# Designing a minibinder against a Uma2 family endonuclease

## The starting design and how it sits

The target is a Uma2 family endonuclease, possibly one domain of the full protein. The binder is a 68-residue minibinder. Every structure and every judgement of binding here comes from computation; none has been measured.

Target sequence: MALTQSEGLSVEQYLADEAVSEDRHEYFDGLIYAMTGGTSAHNTLALNLHMALRPHLKGSPCRIYVNDMRLRVDAANCYFYPDVVVTCEAVDAKTTTLESAKVIVEVLSPATSNYDQGKKFAVYRQLESLQEYVLIDSELKSVRVYRRAEQGDWIFHAYTNDETVRLASIDFSVSLTELYDDTGIEE

Starting design: RVRRLQFDDDDDPFEILDKLFRRARRLHDDPDDVELIFNPDKDTIRLIFPDGDDDDDEEEVFIVERRR

The starting design meets the target mainly through its first helix and its second strand. On the helix, Phe14 sits among the target's Gly118, Phe121, Tyr133, Leu135 and Tyr146, and also touches Gln117. Leu17 rests against the target's Tyr146, and Phe21 lies against its Phe156, His157 and Ala158. Arg25 forms a salt bridge with the target's Glu163.

Strand 2 runs beside the target strand that holds Asp153 to Ala158. The backbones of binder Leu36 and Phe38 hydrogen-bond to the backbones of target Phe156 and Trp154. Next to them, the Asn39 side chain hydrogen-bonds to the backbone of target Gln151 and to Asp153. Pro40 lies against the target's Arg125 and Trp154, and Asp41 forms a salt bridge with Arg125. From strand 3, Arg46 forms a salt bridge with the target's Asp153. In the loop before the helix, Asp12 touches the target's Asn114.

Each trial below changes the best design so far, called the parent.

## Helix 1 and strand 2 around the target's Phe156

Trial 1 makes the substitutions Leu17Trp/Leu36Glu, one on the helix and one on strand 2. The variant is a far poorer predicted binder, so the starting design remains the parent. In the parent, Leu17 touches the target's Tyr146, while Leu36 lies against Phe156 and pairs with it through the backbone. The variant has no reliable modelled placement, so its new contacts cannot be read. A likely factor is the negative charge of Glu36, which suits an aromatic neighbor poorly, but the trial does not separate the two substitutions.

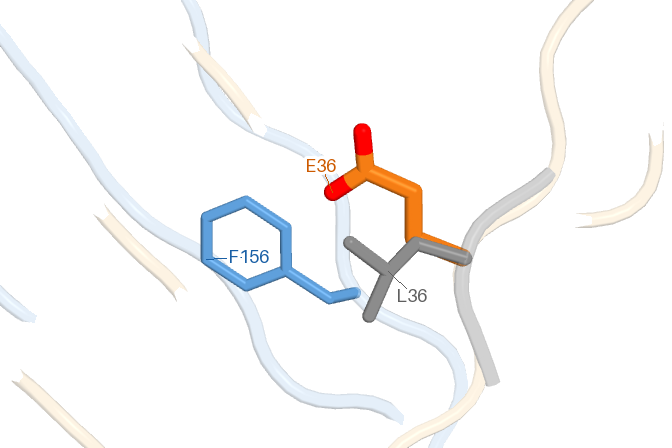
Leu36Glu on the binder, with the original side chain in gray, the new one in orange and the target's Phe156 in blue. Here and below, any dashes link polar atoms that lie close in one sampled model; the text follows the consensus of the predictions, so the two can differ.

Trial 2 tests Phe21Leu/Asp41Trp, on the helix and in the loop after strand 2. By the model, this pair is less likely to bind, and the parent stays. Phe21 touches the target's Phe156, His157 and Ala158; Leu21 keeps only Phe156. Asp41 gives up its salt bridge with the target's Arg125, and Trp41 finds no lasting contact in its place. Binder Asp18 gains contact with Phe156, which does not make up the difference. The smaller Leu side chain may simply cover less of the target, though the lost charge pair could matter as much.

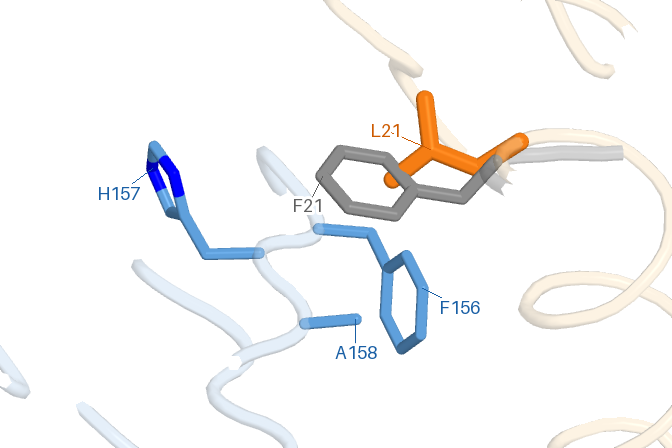
Phe21Leu on helix 1 of the binder, beside the target's Phe156, His157 and Ala158.

Trial 3 places Leu36Phe/Asn39Pro on strand 2. The calculation strongly disfavors the variant, and the parent is kept. Leu36 has its contact and backbone pairing with the target's Phe156; Asn39 has its side-chain hydrogen bonds to the Gln151 backbone and to Asp153. Again the model offers no dependable placement to compare. Proline's side chain has no polar group to replace those of Asn39, which is a probable part of the loss, but Leu36Phe is not cleared of blame.

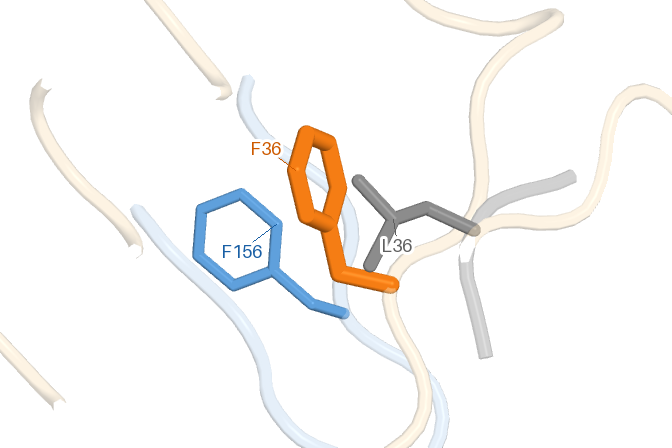
Leu36Phe on strand 2 of the binder, beside the target's Phe156.

## The front of the helix, and strand 3

Trial 4 introduces Asp12Asn/Asp18Glu, just before the helix and within it. This variant scores above the parent and replaces it, so both substitutions are carried forward. Asn12 keeps the contact with the target's Asn114 and adds a side-chain hydrogen bond to its backbone. Asp18 had only slight contact with the target's Arg144, Phe156 and Ala158; Glu18 forms a salt bridge with Arg144 and rests against Phe156. Elsewhere, binder Phe38 gains contacts with the target's Phe121, Trp154 and Phe156. Glu's longer side chain probably helps it reach Arg144, but the gain belongs to the pair.

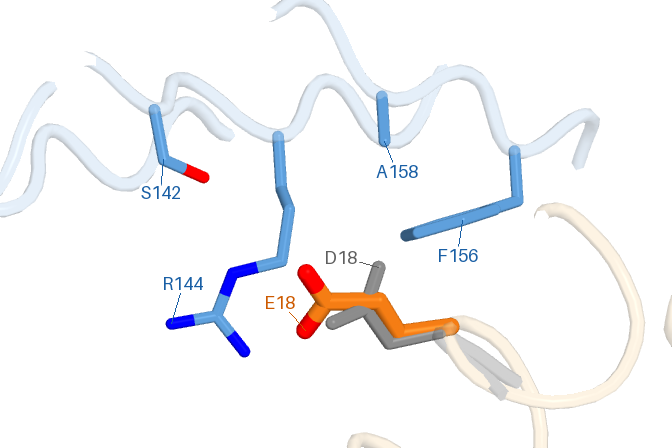
Asp18Glu on helix 1 of the binder, near the target's Ser142, Arg144, Phe156 and Ala158.

Trial 5 makes a single substitution, Arg46Glu, on strand 3. It is predicted to destabilize the complex, and the parent stands. Arg46 forms a salt bridge with the target's Asp153, whereas Glu46 has no steady partner. Binder Phe14 also loses Gln117, and Phe38 loses Trp154 and Phe156. The natural inference is that a negative side chain is badly matched to an acidic target residue.

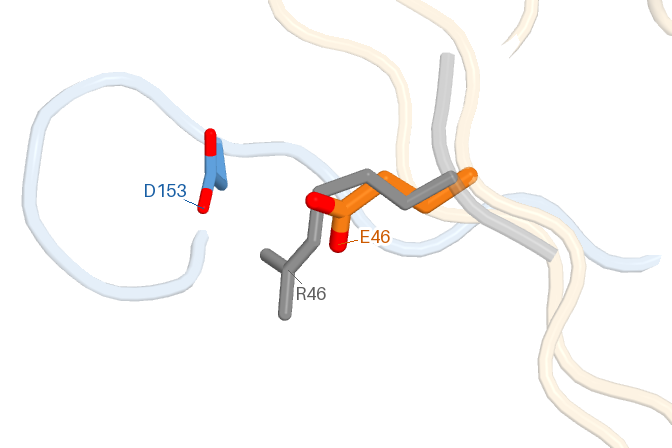
Arg46Glu on strand 3 of the binder, facing the target's Asp153.

## The face of strand 2

Trial 6 changes one residue at the center of the interface, Phe38Lys. The variant scores far below the parent, which is retained. Phe38 touches the target's Phe121, Tyr146, Trp154 and Phe156, and its backbone pairs with that of Trp154. With Lys38, the model no longer places the binder with any certainty. Lysine is charged and not aromatic, so it is likely a poor substitute among those four aromatic rings.

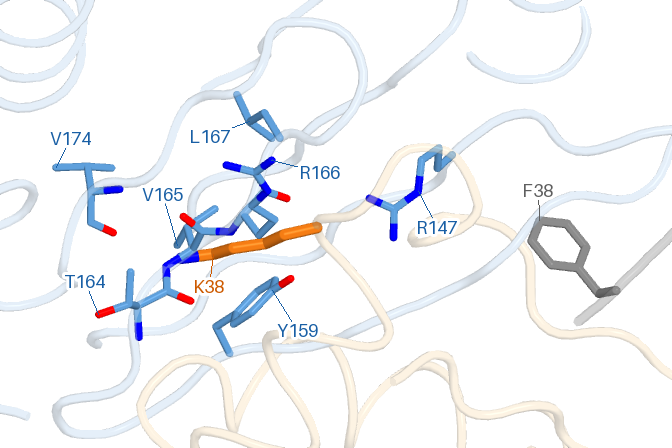
Phe38Lys, with the variant laid onto the earlier design's pose, near the target's Arg147, Tyr159, Thr164, Val165, Arg166, Leu167 and Val174.

Trial 7 combines Phe21Ile/Glu35Phe, on the helix and strand 2. The result is a poorer predicted binder, and the parent is unchanged. Ile21 holds on to the target's Phe156 but loses His157 and Ala158, as Leu21 did. Glu35 makes only a light contact with the target's Ile155, and Phe35 makes no steady one. Binder Phe38 also loses Trp154 and Phe156. Ile21, smaller than Phe and not aromatic, may account for some of the drop; the part played by position 35 stays open.

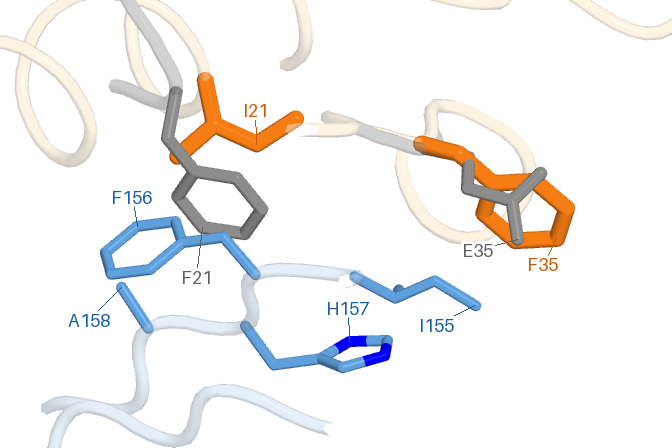
Phe21Ile and Glu35Phe on the binder, near the target's Ile155, Phe156, His157 and Ala158.

Trial 8 substitutes Leu36Val alone. The calculation favors it, and Val36 enters the new parent. Val36 keeps both the contact with the target's Phe156 and the backbone hydrogen bond. Binder Arg25 gains a hydrogen bond to His157, while Phe14 loses Gln117 and Phe38 loses Phe121 and Trp154. With contacts both won and lost, they do not clearly explain the improvement.

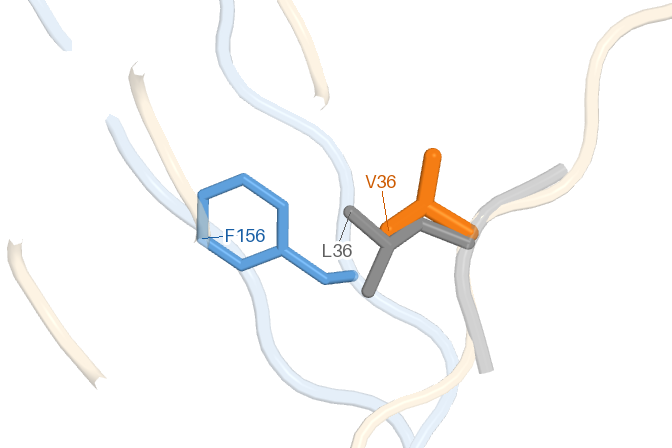
Leu36Val on strand 2 of the binder, beside the target's Phe156.

Trial 9 pairs Glu35Ile/Asn39Arg on the same strand. By the model, the variant is less likely to bind, so the parent holds. Ile35 touches the target's Ile155 as lightly as Glu35 did. In this parent, the Asn39 side chain hydrogen-bonds to the backbones of Gln151 and Gly152 and to Asp153. Arg39 keeps the Gln151 bond and forms a salt bridge with Asp153, but loses Gly152. That modest exchange does not fully account for the result.

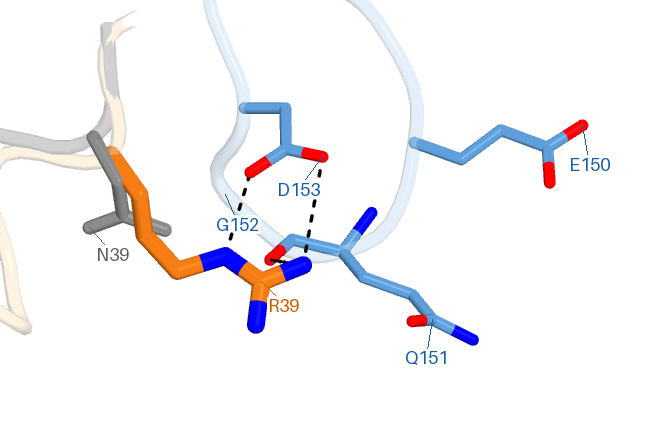
Asn39Arg on strand 2 of the binder, near the target's Glu150, Gln151, Gly152 and Asp153.

## Strand 4, away from the target

Trial 10 makes the small substitution Val61Ile on strand 4. It scores below the parent, which is kept. Neither Val61 nor Ile61 has a steady contact with the target, and the one recorded change is a new contact between binder Glu18 and target Ala158. The contacts leave this result unexplained.

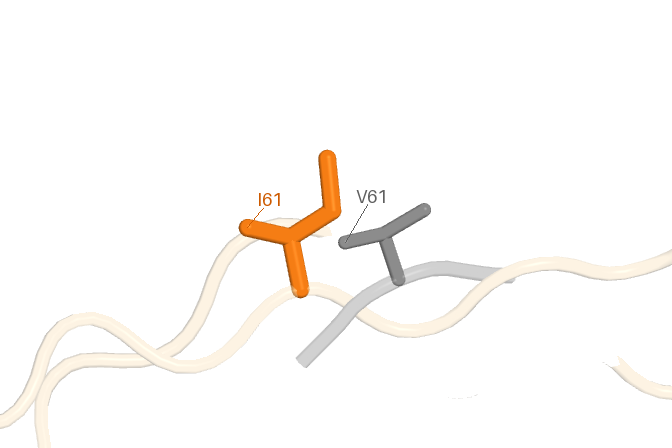
Val61Ile on strand 4, with the old binder laid onto the new pose and no target residue close enough to be drawn.

## The loop after strand 2

Trial 11 brings in Asn39Arg/Asp41Gln, at the end of strand 2 and in the loop beyond. The pair is predicted to destabilize the complex severely, and the parent remains. Arg39 contacts the target's Asp153 and forms a salt bridge with it, but the hydrogen bonds to the Gln151 and Gly152 backbones are gone. Gln41 grazes Gln151 and no longer pairs with Arg125. Binder Arg25 loses His157, and Arg46 loses its salt bridge with Asp153. Neutral Gln cannot replace Asp41's charge pairing, a likely contribution to the loss, though not one isolated here.

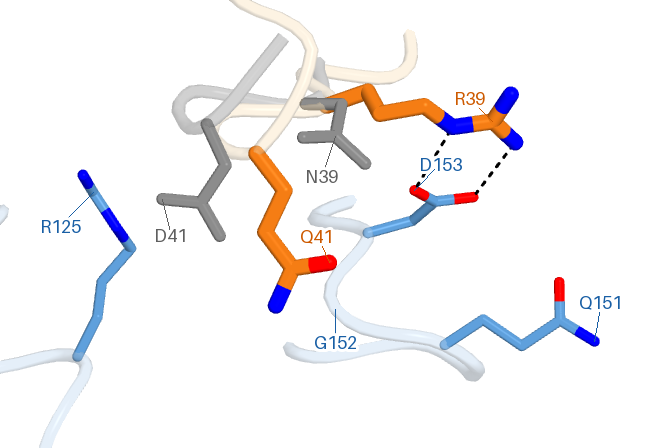
Asn39Arg and Asp41Gln on the binder, near the target's Arg125, Gln151, Gly152 and Asp153.

Trial 12 tests Glu35Asp/Pro40Gly. This is a poorer predicted binder, and the parent is not replaced. Asp35 loses the faint contact with the target's Ile155. Pro40 rests on Arg125 and Trp154, whereas Gly40 only brushes Arg125 and Gly152. Binder Phe38 gains Phe121, but Arg25 loses its hydrogen bond to His157 and Asp41 its salt bridge with Arg125. Glycine has no side chain to fill Pro40's place, which may explain part of the drop.

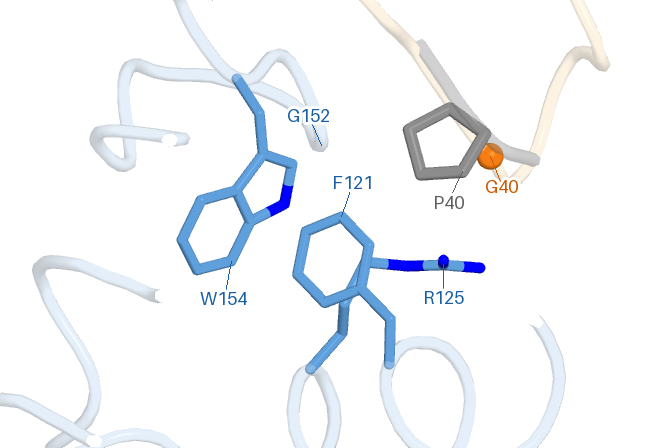
Pro40Gly in the loop after strand 2 of the binder, near the target's Phe121, Arg125, Gly152 and Trp154.

## Strands 2 and 3, and the outer side of the helix

Trial 13 joins Val36Trp/Arg46Asn, on neighboring strands. The calculation disfavors the variant by a wide margin, and the parent stays. Trp36 preserves the contact and backbone hydrogen bond with the target's Phe156. Asn46, however, has no steady contact where Arg46 paired with Asp153, and binder Arg25 loses His157. Uncharged Asn cannot form that salt bridge, which probably counts against the variant, but the bulky Trp36 may also contribute.

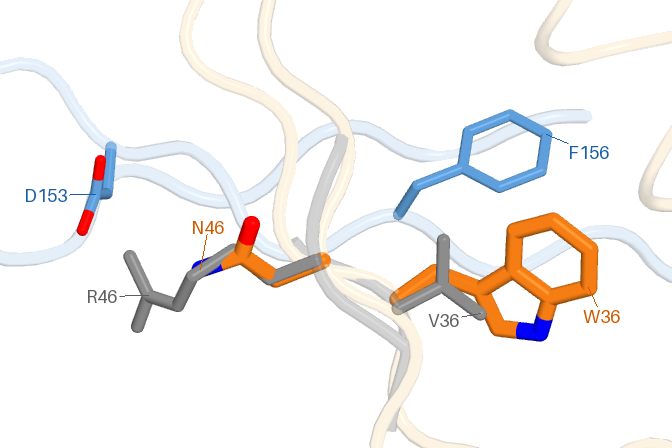
Val36Trp and Arg46Asn on the binder, near the target's Asp153 and Phe156.

Trial 14 applies Arg22Phe/Ile37Leu, on the helix and strand 2. The variant is a better predicted binder and becomes the parent, with both substitutions carried forward. Arg22 had only glancing contact with the target's Ser142 and Thr160; Phe22 settles against Ala158 and Thr160. Ile37 lies against Asp153, while Leu37 touches Ile155 instead. A nonpolar side chain plausibly fits Ile155 better than it fits a charged Asp, though the trial credits only the pair.

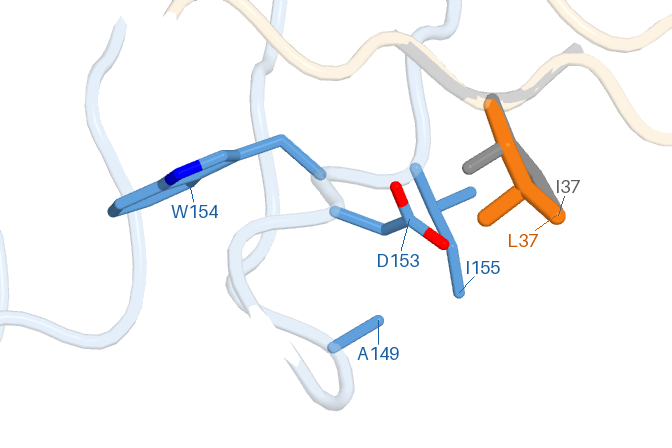
Ile37Leu on strand 2 of the binder, near the target's Ala149, Asp153, Trp154 and Ile155.

Trial 15 makes Leu37Arg/Asp51Arg, on strand 2 and in a distant loop. The two designs score about level, so the parent is retained. Arg37 forms salt bridges with the target's Glu150 and Asp153 and still touches Ile155. Position 51 has no steady target contact before or after. Binder Glu18 gains Phe156 and Glu35 gains Ile155, while Phe38 loses Tyr146. The new charge pairs may roughly offset what is lost.

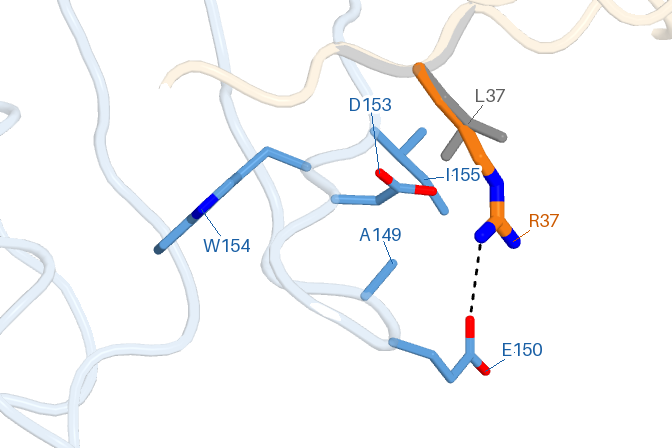
Leu37Arg on strand 2 of the binder, near the target's Ala149, Glu150, Asp153, Trp154 and Ile155.

## The resulting design

The best design overall is the variant from trial 14. It carries Asp12Asn, Asp18Glu, Arg22Phe, Leu36Val and Ile37Leu, and it scores far above the starting design. Its interface is modelled with confidence, though whether it binds in reality is unknown.

Final design: RVRRLQFDDDDNPFEILEKLFFRARRLHDDPDDVEVLFNPDKDTIRLIFPDGDDDDDEEEVFIVERRR

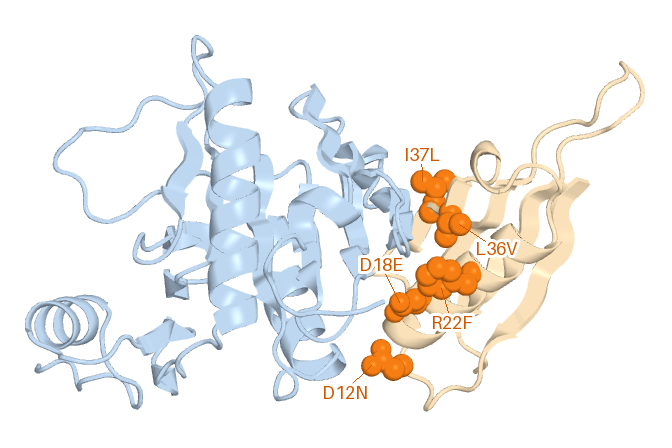
The whole final complex, with the target in pale blue, the binder in pale orange and the side chains that differ from the start as orange spheres.

## What this target wants from a binder

The predictions favor a nonpolar helix face and strand 2 set against the target's aromatic residues, framed by well-placed charges.

On strand 2, position 38 wants an aromatic side chain: Phe38Lys, tested alone, is strongly disfavored. Position 36 favors compact, nonpolar Val, also tested alone; Glu, Phe and Trp there all appear in much poorer variants, but always with a second substitution. Position 37 accepts Leu or, about equally, Arg, which can pair with the target's acidic residues.

On the helix, Phe at 21 looks preferable to Leu or Ile, both of which lose contacts, though neither was tested alone. Phe22 and Glu18 belong to improved pairs, as does Asn12 just before the helix. Phe14, Leu17 and Arg25 also carry contacts in the final model, but Phe14 and Arg25 were never varied, and Leu17 only alongside another change.

Charge matters around the target's Asp153 and Arg125. Arg46 suits Asp153, and reversing its charge is disfavored on its own. Asp41 suits Arg125, and both variants that replace it score lower, though in company. Keeping Asn39 and Pro40 is also the safer reading, with the same doubt.

The things to avoid are a charge in place of Phe38, a negative side chain facing Asp153, and the loss of several polar contacts at once. Substitutions away from the interface deserve care too: Val61Ile is disfavored without touching the target, and the contacts do not say why.